User: The target is a DUF7344 domain-containing protein from Halobacteriales.

Target sequence: MAVEHGEGLPGHVVDDLLASPRRRRLLGILRREDRPVCLTELATELAAAGPDGSTEAVSAAERRAVEARLREEDVPKLLATDVVAYDSTLDALSLSGSAAQVEPRLADEP

Starting antibody Fv: VH: QVQLVQSGAEVKKPGASVKVSCKASGYTFNHYLLHWVRQAPGQGLEWMGYIFQLLPLNKYNEKFKGKATMTSDTSASTAYMELSSLRSDDTAVYYCARMIHFLVPLDPYWGQGTTVTVSS VL: DIVMTQSPSTLSASVGDRVTITCKASQSIGNRLAWYQQKPGKAPKLLISDGSKLQSGVPSRFSGSGSGTEFTLTISSLQPDDFATYFCQQGKGFQLTFGQGTKLEIK

The two are predicted to dock like this:
């Protein structure tokens, strides 16, 4: 099979995690911030249009819709693979042990 | 109503294999991790691994690699665990479970357990 | 791997007593700890999640506290139905780790 990175994630799993533009951008935000980022803040930034989108134009309904999608679809995948860790006190995500397998491929994003 | 219904008790001789089933209903099977946990007589609970079909990814406790094989039939909402080369210390109750997801609220549901007895 | 160490292994107590069971993690797990009750021949029943969140239908005499590496389950006034085995559980990366259990017996 394809070469796996040293933390044990199968290649098809890494491909699935990175197939979503939303997940790639989420991981990019966590990499940039290099600290726990709460899900409300992540959802607001992800709901903003384009790479330079303004967060002040994001409605509460838009943020809640993105946040629901994160909690239902994206976060389970990222947690199950240990690419992110969750702090329930802060309701926040940070990069975790398996992030090293995905970070090099984020550098290839436009 | 969420239900996990497991196959019946098995009595096996050393060296044989057994396949335990866990049929799920009342929720979207692919969206939740389904764990396998064993409990030897008089002992605590021991995590064996999980099936997560959304990726998909199966994860095994290192102790059970080569002993246990976890599979599923998504169309039948059924998970399977096969134990090979059975030994007497494989005697245990084996549970499937949709356990608490610390981030997403879930009703914790356990199957009723399947007793596997390995005796010569 | 995270090791969960639960104490005591066995606890003898009388109806009406206050009892405390402790679970220690080998590294910080935040508040991501659950407590289960198990009676003979039955699957475990969730009592407390997130260290202290009491589950629906669980009597208020049960409480959980702690965060980081040390967690405590307390039963404030023991009832006959409470004699059972209790387990803590954590699930970093959904790789579950259970404490070895505490058997609560009638004195």
């Amino acid at each position: 099979m394809a070469v796996e990175h040293g933390e044990g994630l199968p290649g098809h799993v890494v491909d699935d995690l990175l197939a979503s533009p939303r997940r790639r951008r989420l991981l990019g935000i966590l990499r940039r911030e290099d600290r726990p980022v709460c899900l409300t803040e992540l959802a607001t930034e992800l709901a903003a249009a384009g790479p330079d989108g303004s967060t002040e134009a994001v409605s509460a309904a838009e943020r809640r819709a993105v946040e629901a999608r994160l909690r239902e679809e994206d976060v389970p995948k990222l947690l199950a693979t240990d690419v992110v860790a969750y702090d329930s006190t802060l309701d926040a995500l940070s990069l975790s042990g398996s992030a090293a397998q995905v970070e090099p491929r984020l550098a290839d994003e436009p | 109503q969420v239900q996990l219904v497991q196959s019946g008790a098995e009595v096996k001789k050393p060296g044989a294999s057994v396949k335990v089933s866990c049929k799920a209903s009342g929720y979207t099977f692919n969206h939740y991790l389904l764990h396998w946990v064993r409990q030897a007589p008089g002992q605590g609970l021991e995590w064996m691994g999980y099936i997560f079909q959304l990726l998909p990814l199966n994860k095994y406790n290192e102790k059970f690699k080569g002993k246990a094989t976890m599979t599923s039939d998504t169309s039948a909402s059924t998970a399977y665990m096969e134990l090979s080369s059975l030994r007497s210390d494989d005697t245990a109750v084996y549970y499937c479970a949709r356990m608490i997801h610390f981030l997403v609220p879930l009703d914790p549901y356990w199957g009723q357990g399947t007793t596997v007895t390995v005796s010569s | 791997d995270i090791v969960m160490t639960q104490s005591p292994s066995t606890l003898s107590a009388s109806v009406g007593d206050r009892v405390t069971i402790t679970c220690k993690a080998s590294q910080s797990i935040g508040n991501r700890l659950a407590w289960y009750q198990q009676k003979p021949g039955k699957a475990p029943k969730l009592l407390i999640s997130d260290g202290s969140k009491l589950q629906s239908g669980v009597p208020s005499r049960f409480s959980g506290s702690g965060s980081g590496t040390e967690f405590t389950l307390t039963i404030s006034s023991l009832q006959p139905d409470d004699f059972a085995t209790y387990f803590c559980q954590q699930g970093k990366g959904f790789q579950l780790t259970f404490g070895q259990g505490t058997k609560l017996e009638i004195k």

Expert: All structures and binding effects discussed here are computed predictions, not measurements.

User: I number each chain sequentially, marking heavy residues H:, light residues L: and leaving target residues unprefixed. What does H:Leu55Asn + H:Leu57Trp + L:Phe94Glu do in round 1?

Expert: It is predicted to impair binding severely. In the parent sequence, the best design so far, two CDR-H2 leucines meet the target: H:Leu55 rests against Val13, Asp16, Leu17 and Lys77, and H:Leu57 against Pro10 and Val13. L:Phe94 in CDR-L3 covers Leu79 and Ala80. The variant has no reliable modelled position. Polar groups may suit these largely nonpolar patches poorly, but no single mutation can be blamed.

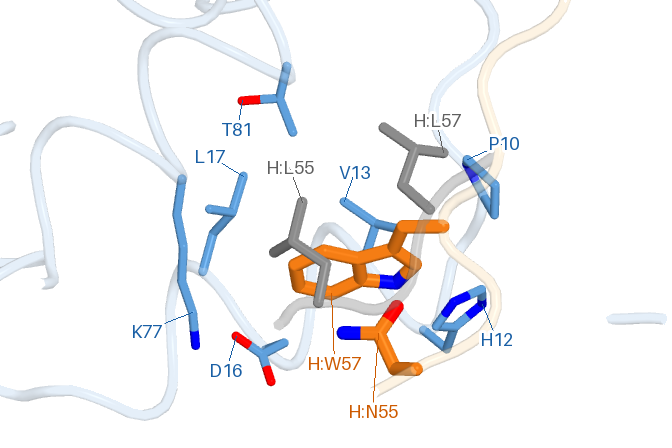
H:Leu55Asn + H:Leu57Trp overlaid on the parent pose near Pro10, Val13, Asp16 and Lys77, with old side chains gray, new ones orange and target residues blue. Only one of the repeated predictions is pictured each time, with dashes for its possible hydrogen bonds; the text follows the consensus of the predictions, so the two can differ.

User: What about L:Phe94Leu alone in round 2?

Expert: It underperforms in silico. Leucine keeps the hydrophobic character but gives up the ring lying on Leu79 and Ala80. This parent sequence may need that broader surface, though the new complex is too uncertain to tell.

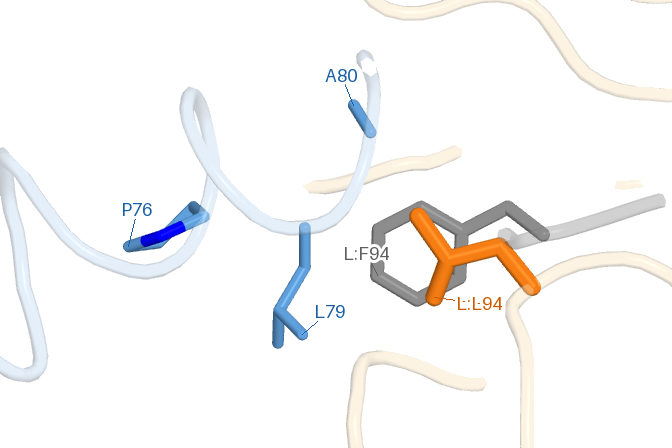
L:Phe94Leu beside Pro76, Leu79 and Ala80.

User: How does H:Leu55Glu + H:Leu57Met fare in round 3?

Expert: It is computed to be highly unfavorable. Both leucines touching Val13 are replaced, and no dependable pose emerges. One possible cost is putting a negative glutamate near Asp16.

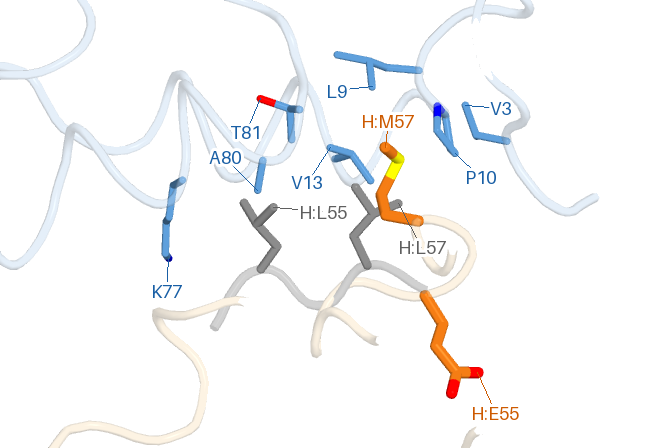
H:Leu55Glu + H:Leu57Met with Pro10, Val13, Lys77 and Ala80.

User: And round 4, H:Val104Thr + L:Phe94Leu?

Expert: This is expected to hurt, so the starting design stays. H:Val104 in CDR-H3 only grazes Arg71, and the new contacts cannot be assigned. L:Phe94Leu underperforms by itself, so the threonine need not be responsible.

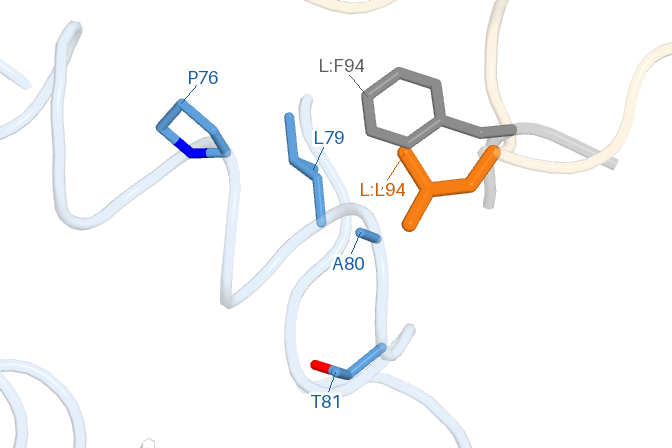
L:Phe94Leu overlaid on the parent pose near Pro76, Leu79 and Ala80.

User: Round 5 is H:Leu57Tyr + H:Asn58Thr + L:Arg32Gln. What happens?

Expert: It is predicted to improve binding greatly and becomes the parent sequence. H:Tyr57 keeps leucine's contacts with Pro10 and Val13 and also reaches Leu9, Ala80 and Thr81, bridging two stretches of the target. The pose shifts, and framework residue H:Lys65 gains a salt bridge to Glu7. Neither residue at H:58 makes lasting contact, while L:32 trades a faint touch on Tyr86 for one on Ser88. The broad tyrosine ring is the likeliest contributor, though its effect is not isolated.

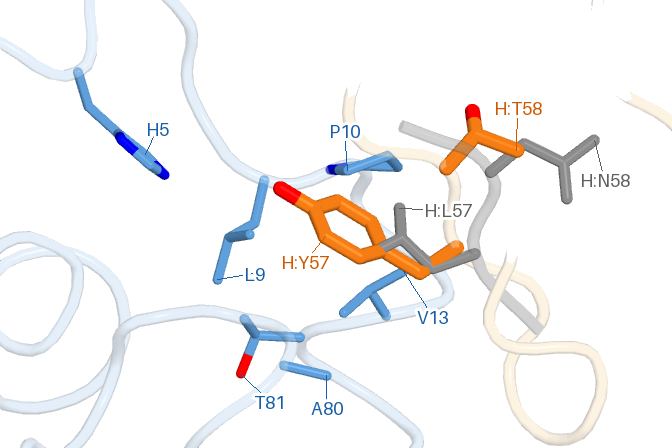
H:Leu57Tyr + H:Asn58Thr with Leu9, Pro10, Val13, Ala80 and Thr81.

User: What comes of H:Tyr57Thr + L:Gln95His in round 6?

Expert: The pair is predicted to be very harmful. The variant cannot be placed with confidence, but threonine is probably too short to span the patch from Leu9 to Thr81 that tyrosine covers. L:Gln95 has no stable contact to lose, although histidine could have its own cost.

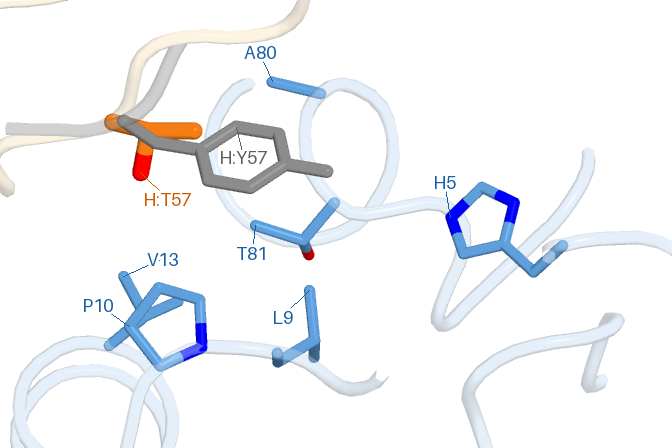
H:Tyr57Thr overlaid on the parent pose near Leu9, Pro10, Val13 and Thr81.

User: And H:Leu33Val + H:Lys59Gln + L:Gly30Ala in round 7?

Expert: It is computed to be unfavorable. H:33 brushes Ala80 before and after. The other two positions, previously unengaged, find partners: H:Gln59 hydrogen-bonds to the Glu4 backbone and L:Ala30 just reaches Thr89. However, the salt bridge from H:Lys65 to Glu7 disappears, which may outweigh those gains.

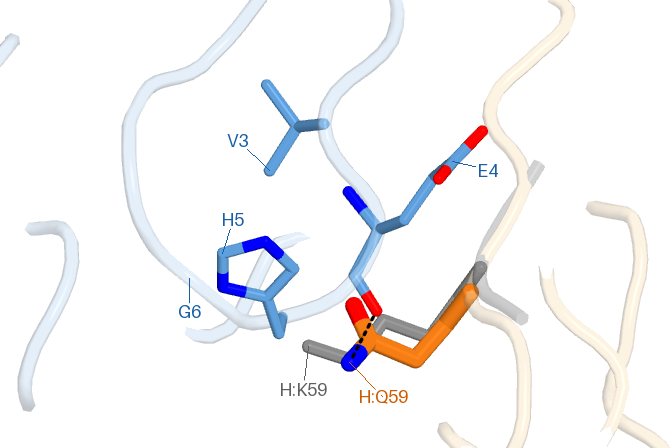
H:Lys59Gln beside Val3, Glu4, His5 and Gly6.

User: How about round 8, H:Leu103Ile + L:Phe94Met?

Expert: It is predicted to be harmless, with no gain, so the parent sequence stays. In CDR-H3, H:Leu103 sits against Tyr86, which isoleucine only skims. L:Met94 holds Leu79 but drops Ala80. These hydrophobic replacements seem tolerable despite the thinner packing.

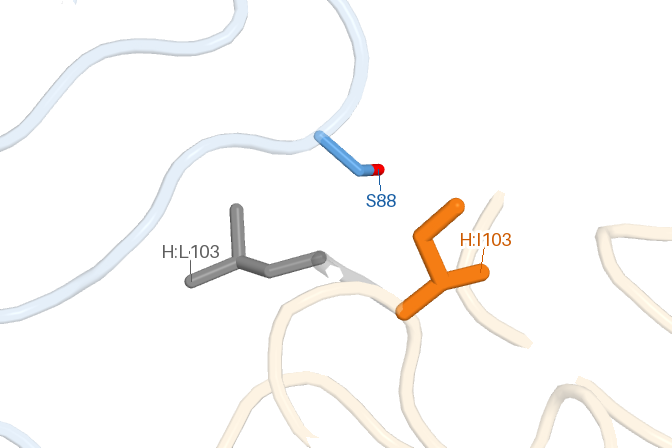
H:Leu103Ile near Ser88, with the old binder overlaid on the new pose.

User: What does round 9 show for H:Leu103Ile + H:Val104Thr + L:Phe94Leu?

Expert: It performs about the same in silico and is not kept. H:Ile103 retains Tyr86, adds Leu39 and Val75, and makes a backbone hydrogen bond with Arg71. H:Thr104 gains a light touch on Arg71, and L:Leu94 covers Leu79 and Ala80 as phenylalanine does. The contacts do not explain why the additions bring no benefit.

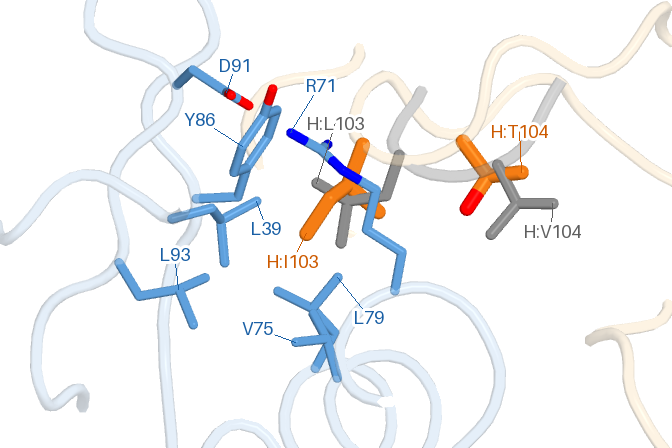
H:Leu103Ile + H:Val104Thr among Leu39, Arg71, Val75 and Tyr86.

User: Round 10 brings H:Phe52Thr + H:Leu54Ile + L:Asn31Asp. What is the result?

Expert: It is expected to hurt badly. In the parent sequence, H:Phe52 lies across Pro76, Lys77 and Ala80, H:Leu54 leans on Lys77, and L:Asn31 hydrogen-bonds to Ser88. Losing the ring or charging the amide site could each be costly, but there is no trustworthy pose to check.

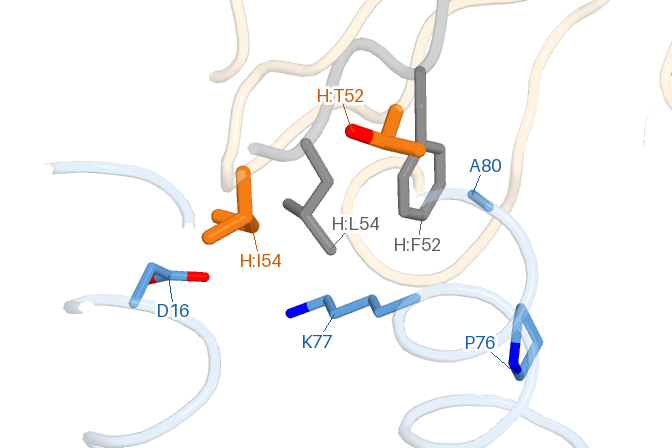
H:Phe52Thr + H:Leu54Ile with Asp16, Pro76, Lys77 and Ala80.

User: And H:Leu54Gly + L:Phe94Leu in round 11?

Expert: This is computed to be neutral, leaving the parent sequence in place. Glycine loses the contact with Lys77, suggesting that H:Leu54 is dispensable. L:Leu94 preserves packing against Leu79 and Ala80, so its penalty in round 2 seems to depend on the surrounding sequence.

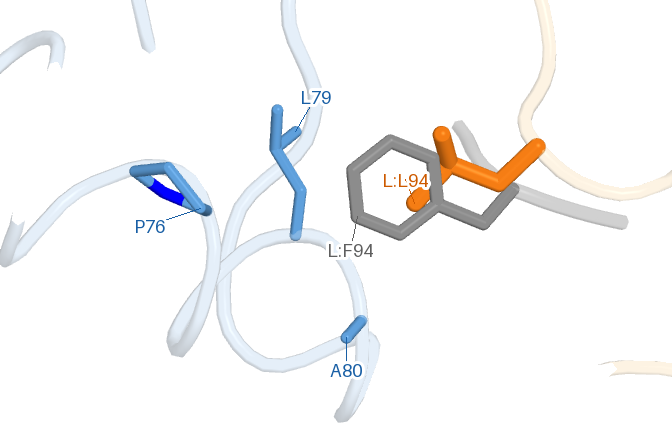
L:Phe94Leu with Pro76, Leu79 and Ala80.

User: What does H:Phe102Pro do in round 12?

Expert: It outperforms the parent sequence by a wide margin in silico and is carried forward. Phenylalanine at this CDR-H3 position has no consistent contact, whereas proline settles against Tyr86, and neighboring H:Leu103 gains Pro76. Proline restricts the backbone, so it may hold the loop in a shape that fits this surface.

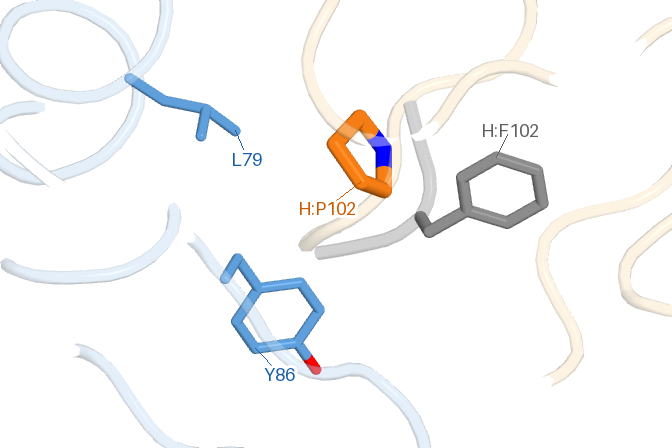
H:Phe102Pro beside Leu79 and Tyr86.

User: How does H:Leu103Ile fare alone in round 13?

Expert: It is predicted to impair binding. Isoleucine keeps Arg71, Val75 and Tyr86 but loses Pro76, and H:Val104 comes off Arg71, although H:Leu55 gains Val13. Rounds 8 and 9 tolerate this mutation in combination, so branching close to the backbone may fit less well once H:Pro102 is next door.

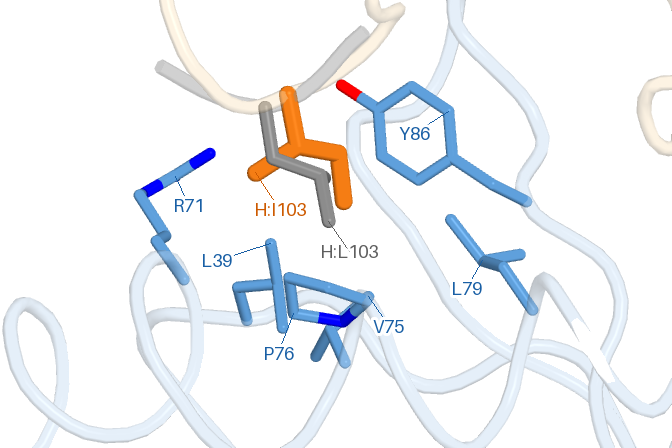
H:Leu103Ile among Arg71, Val75, Pro76 and Tyr86.

User: What about L:Gly30Arg + L:Asn31Lys in round 14?

Expert: The pair is computed to be strongly unfavorable. L:Gly30 in CDR-L1 only brushes Ser88 and Thr89, while arginine forms a salt bridge with Asp87. But L:Lys31 loses asparagine's hydrogen bonding to Ser88, L:Gln32 leaves Ser88, and H:Leu103 leaves Pro76. The new charge pair apparently cannot make up for that close fit.

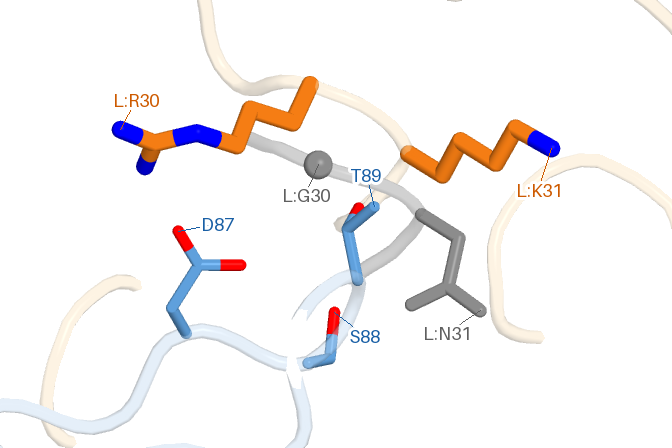
L:Gly30Arg + L:Asn31Lys near Asp87, Ser88 and Thr89.

User: And round 15, H:Phe52Met + H:Val104Asn + L:Gly30Asn?

Expert: It underperforms in silico. H:Met52 meets the same residues as phenylalanine, and L:30 stays marginal, now near Asp87 and Thr89. H:Asn104 loses valine's packing against Arg71. Also gone are the Glu7 salt bridge, H:Leu103's contact with Pro76 and L:Asn31's backbone hydrogen bond to Ser88, so the cost may be spread across the interface.

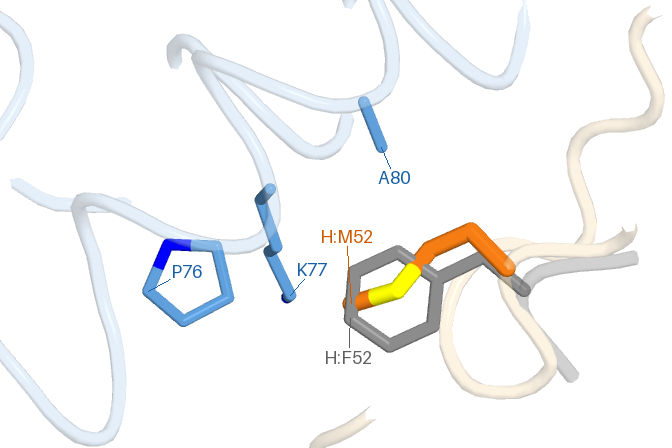
H:Phe52Met beside Pro76, Lys77 and Ala80.

User: Round 16 is H:His31Lys + H:Leu54Ala. What happens?

Expert: It is predicted to be helpful, and both mutations join the parent sequence. H:His31 in CDR-H1 has no lasting contact, but the longer, positive lysine forms a salt bridge with Glu72. H:Ala54 gives up Lys77, and L:Asn31 loses its backbone hydrogen bond to Ser88. The salt bridge plausibly drives the gain, though lysine is not tested alone.

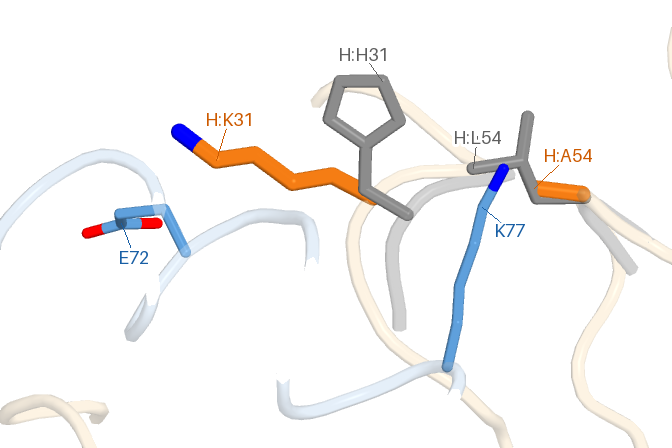
H:His31Lys + H:Leu54Ala with Glu72 and Lys77.

User: What comes of H:Leu103Ile + H:Val104Arg in round 17?

Expert: It is expected to hurt substantially. H:Val104 rests on Arg71 and Glu72, whereas arginine concentrates on Glu72, with packing, a salt bridge and a hydrogen bond to its backbone. H:Ile103 loses Pro76, which H:His101 picks up, and gains a backbone hydrogen bond with Arg71. Round 13 suggests isoleucine bears some of the cost, but the contacts do not explain so large a drop.

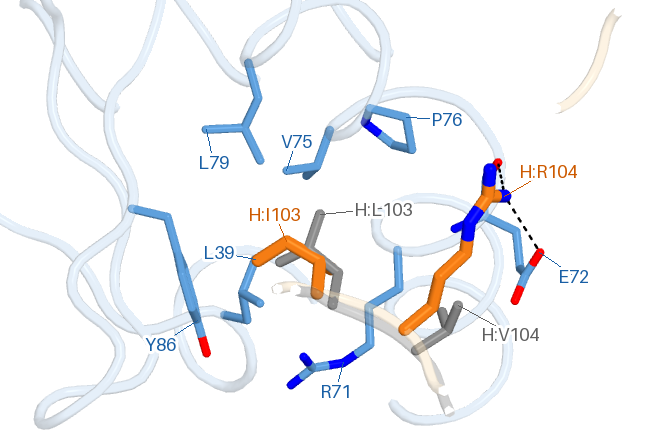
H:Leu103Ile + H:Val104Arg among Arg71, Glu72, Val75, Pro76 and Tyr86.

User: How about H:Leu55Gly + H:Tyr57Gly + L:Gly93Ile in round 18?

Expert: It is predicted to impair binding sharply. The glycines remove H:Leu55's side chain from Asp16 and Lys77 and H:Tyr57's from its broad patch, and may loosen CDR-H2. Isoleucine adds bulk where L:Gly93 just reaches Leu79. With no credible pose, these causes remain inferences.

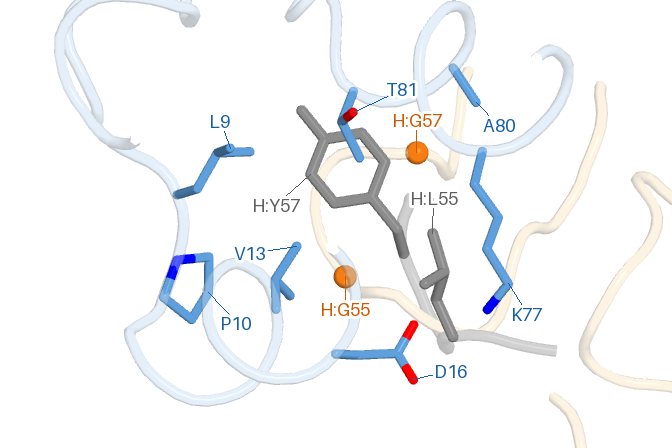
H:Leu55Gly + H:Tyr57Gly with Pro10, Val13, Asp16, Lys77 and Ala80.

User: Which design is best overall?

Expert: The round 16 design, which far outperforms the start in silico and has a confidently modelled interface. It carries H:His31Lys + H:Leu54Ala + H:Leu57Tyr + H:Asn58Thr + H:Phe102Pro + L:Arg32Gln.

Final sequence: VH: QVQLVQSGAEVKKPGASVKVSCKASGYTFNKYLLHWVRQAPGQGLEWMGYIFQALPYTKYNEKFKGKATMTSDTSASTAYMELSSLRSDDTAVYYCARMIHPLVPLDPYWGQGTTVTVSS VL: DIVMTQSPSTLSASVGDRVTITCKASQSIGNQLAWYQQKPGKAPKLLISDGSKLQSGVPSRFSGSGSGTEFTLTISSLQPDDFATYFCQQGKGFQLTFGQGTKLEIK

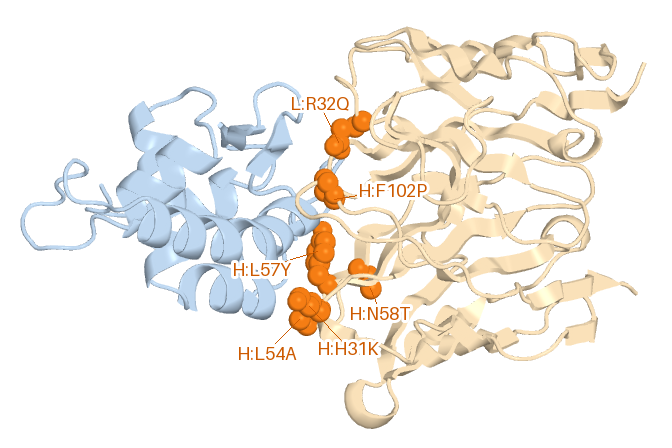
The whole final complex, with the target pale blue, the binder pale orange and side chains that differ from the start as orange spheres.

User: What does this target want from a binder?

Expert: The predictions favor aromatic and hydrophobic cover over the target's helices. In CDR-H2, that means H:Tyr57 bridging the Pro10 and Ala80 regions, H:Phe52 across Pro76, Lys77 and Ala80, and H:Leu55 against Asp16 and Lys77. CDR-H3 does best with H:Pro102, the only gain traced to a single mutation, followed by H:Leu103 on Arg71, Val75, Pro76 and Tyr86, and a compact H:Val104. L:94 suits a hydrophobic side chain by Leu79, with phenylalanine the safest, while H:54 can be small.

Around this core, they favor salt bridges from H:Lys31 to Glu72 and H:Lys65 to Glu7, and hydrogen bonds from H:Tyr50 to the Ala80 backbone, the H:Pro56 backbone to His12, and L:Asn31 to Ser88.

They disfavor small or polar replacements for H:Phe52, H:Leu55 and H:Tyr57, charge at L:31 or L:94, and isoleucine at H:103 beside the proline, though most of that evidence comes from combined mutations. A new salt bridge or hydrogen bond is not expected to help reliably when it comes at the cost of established contacts.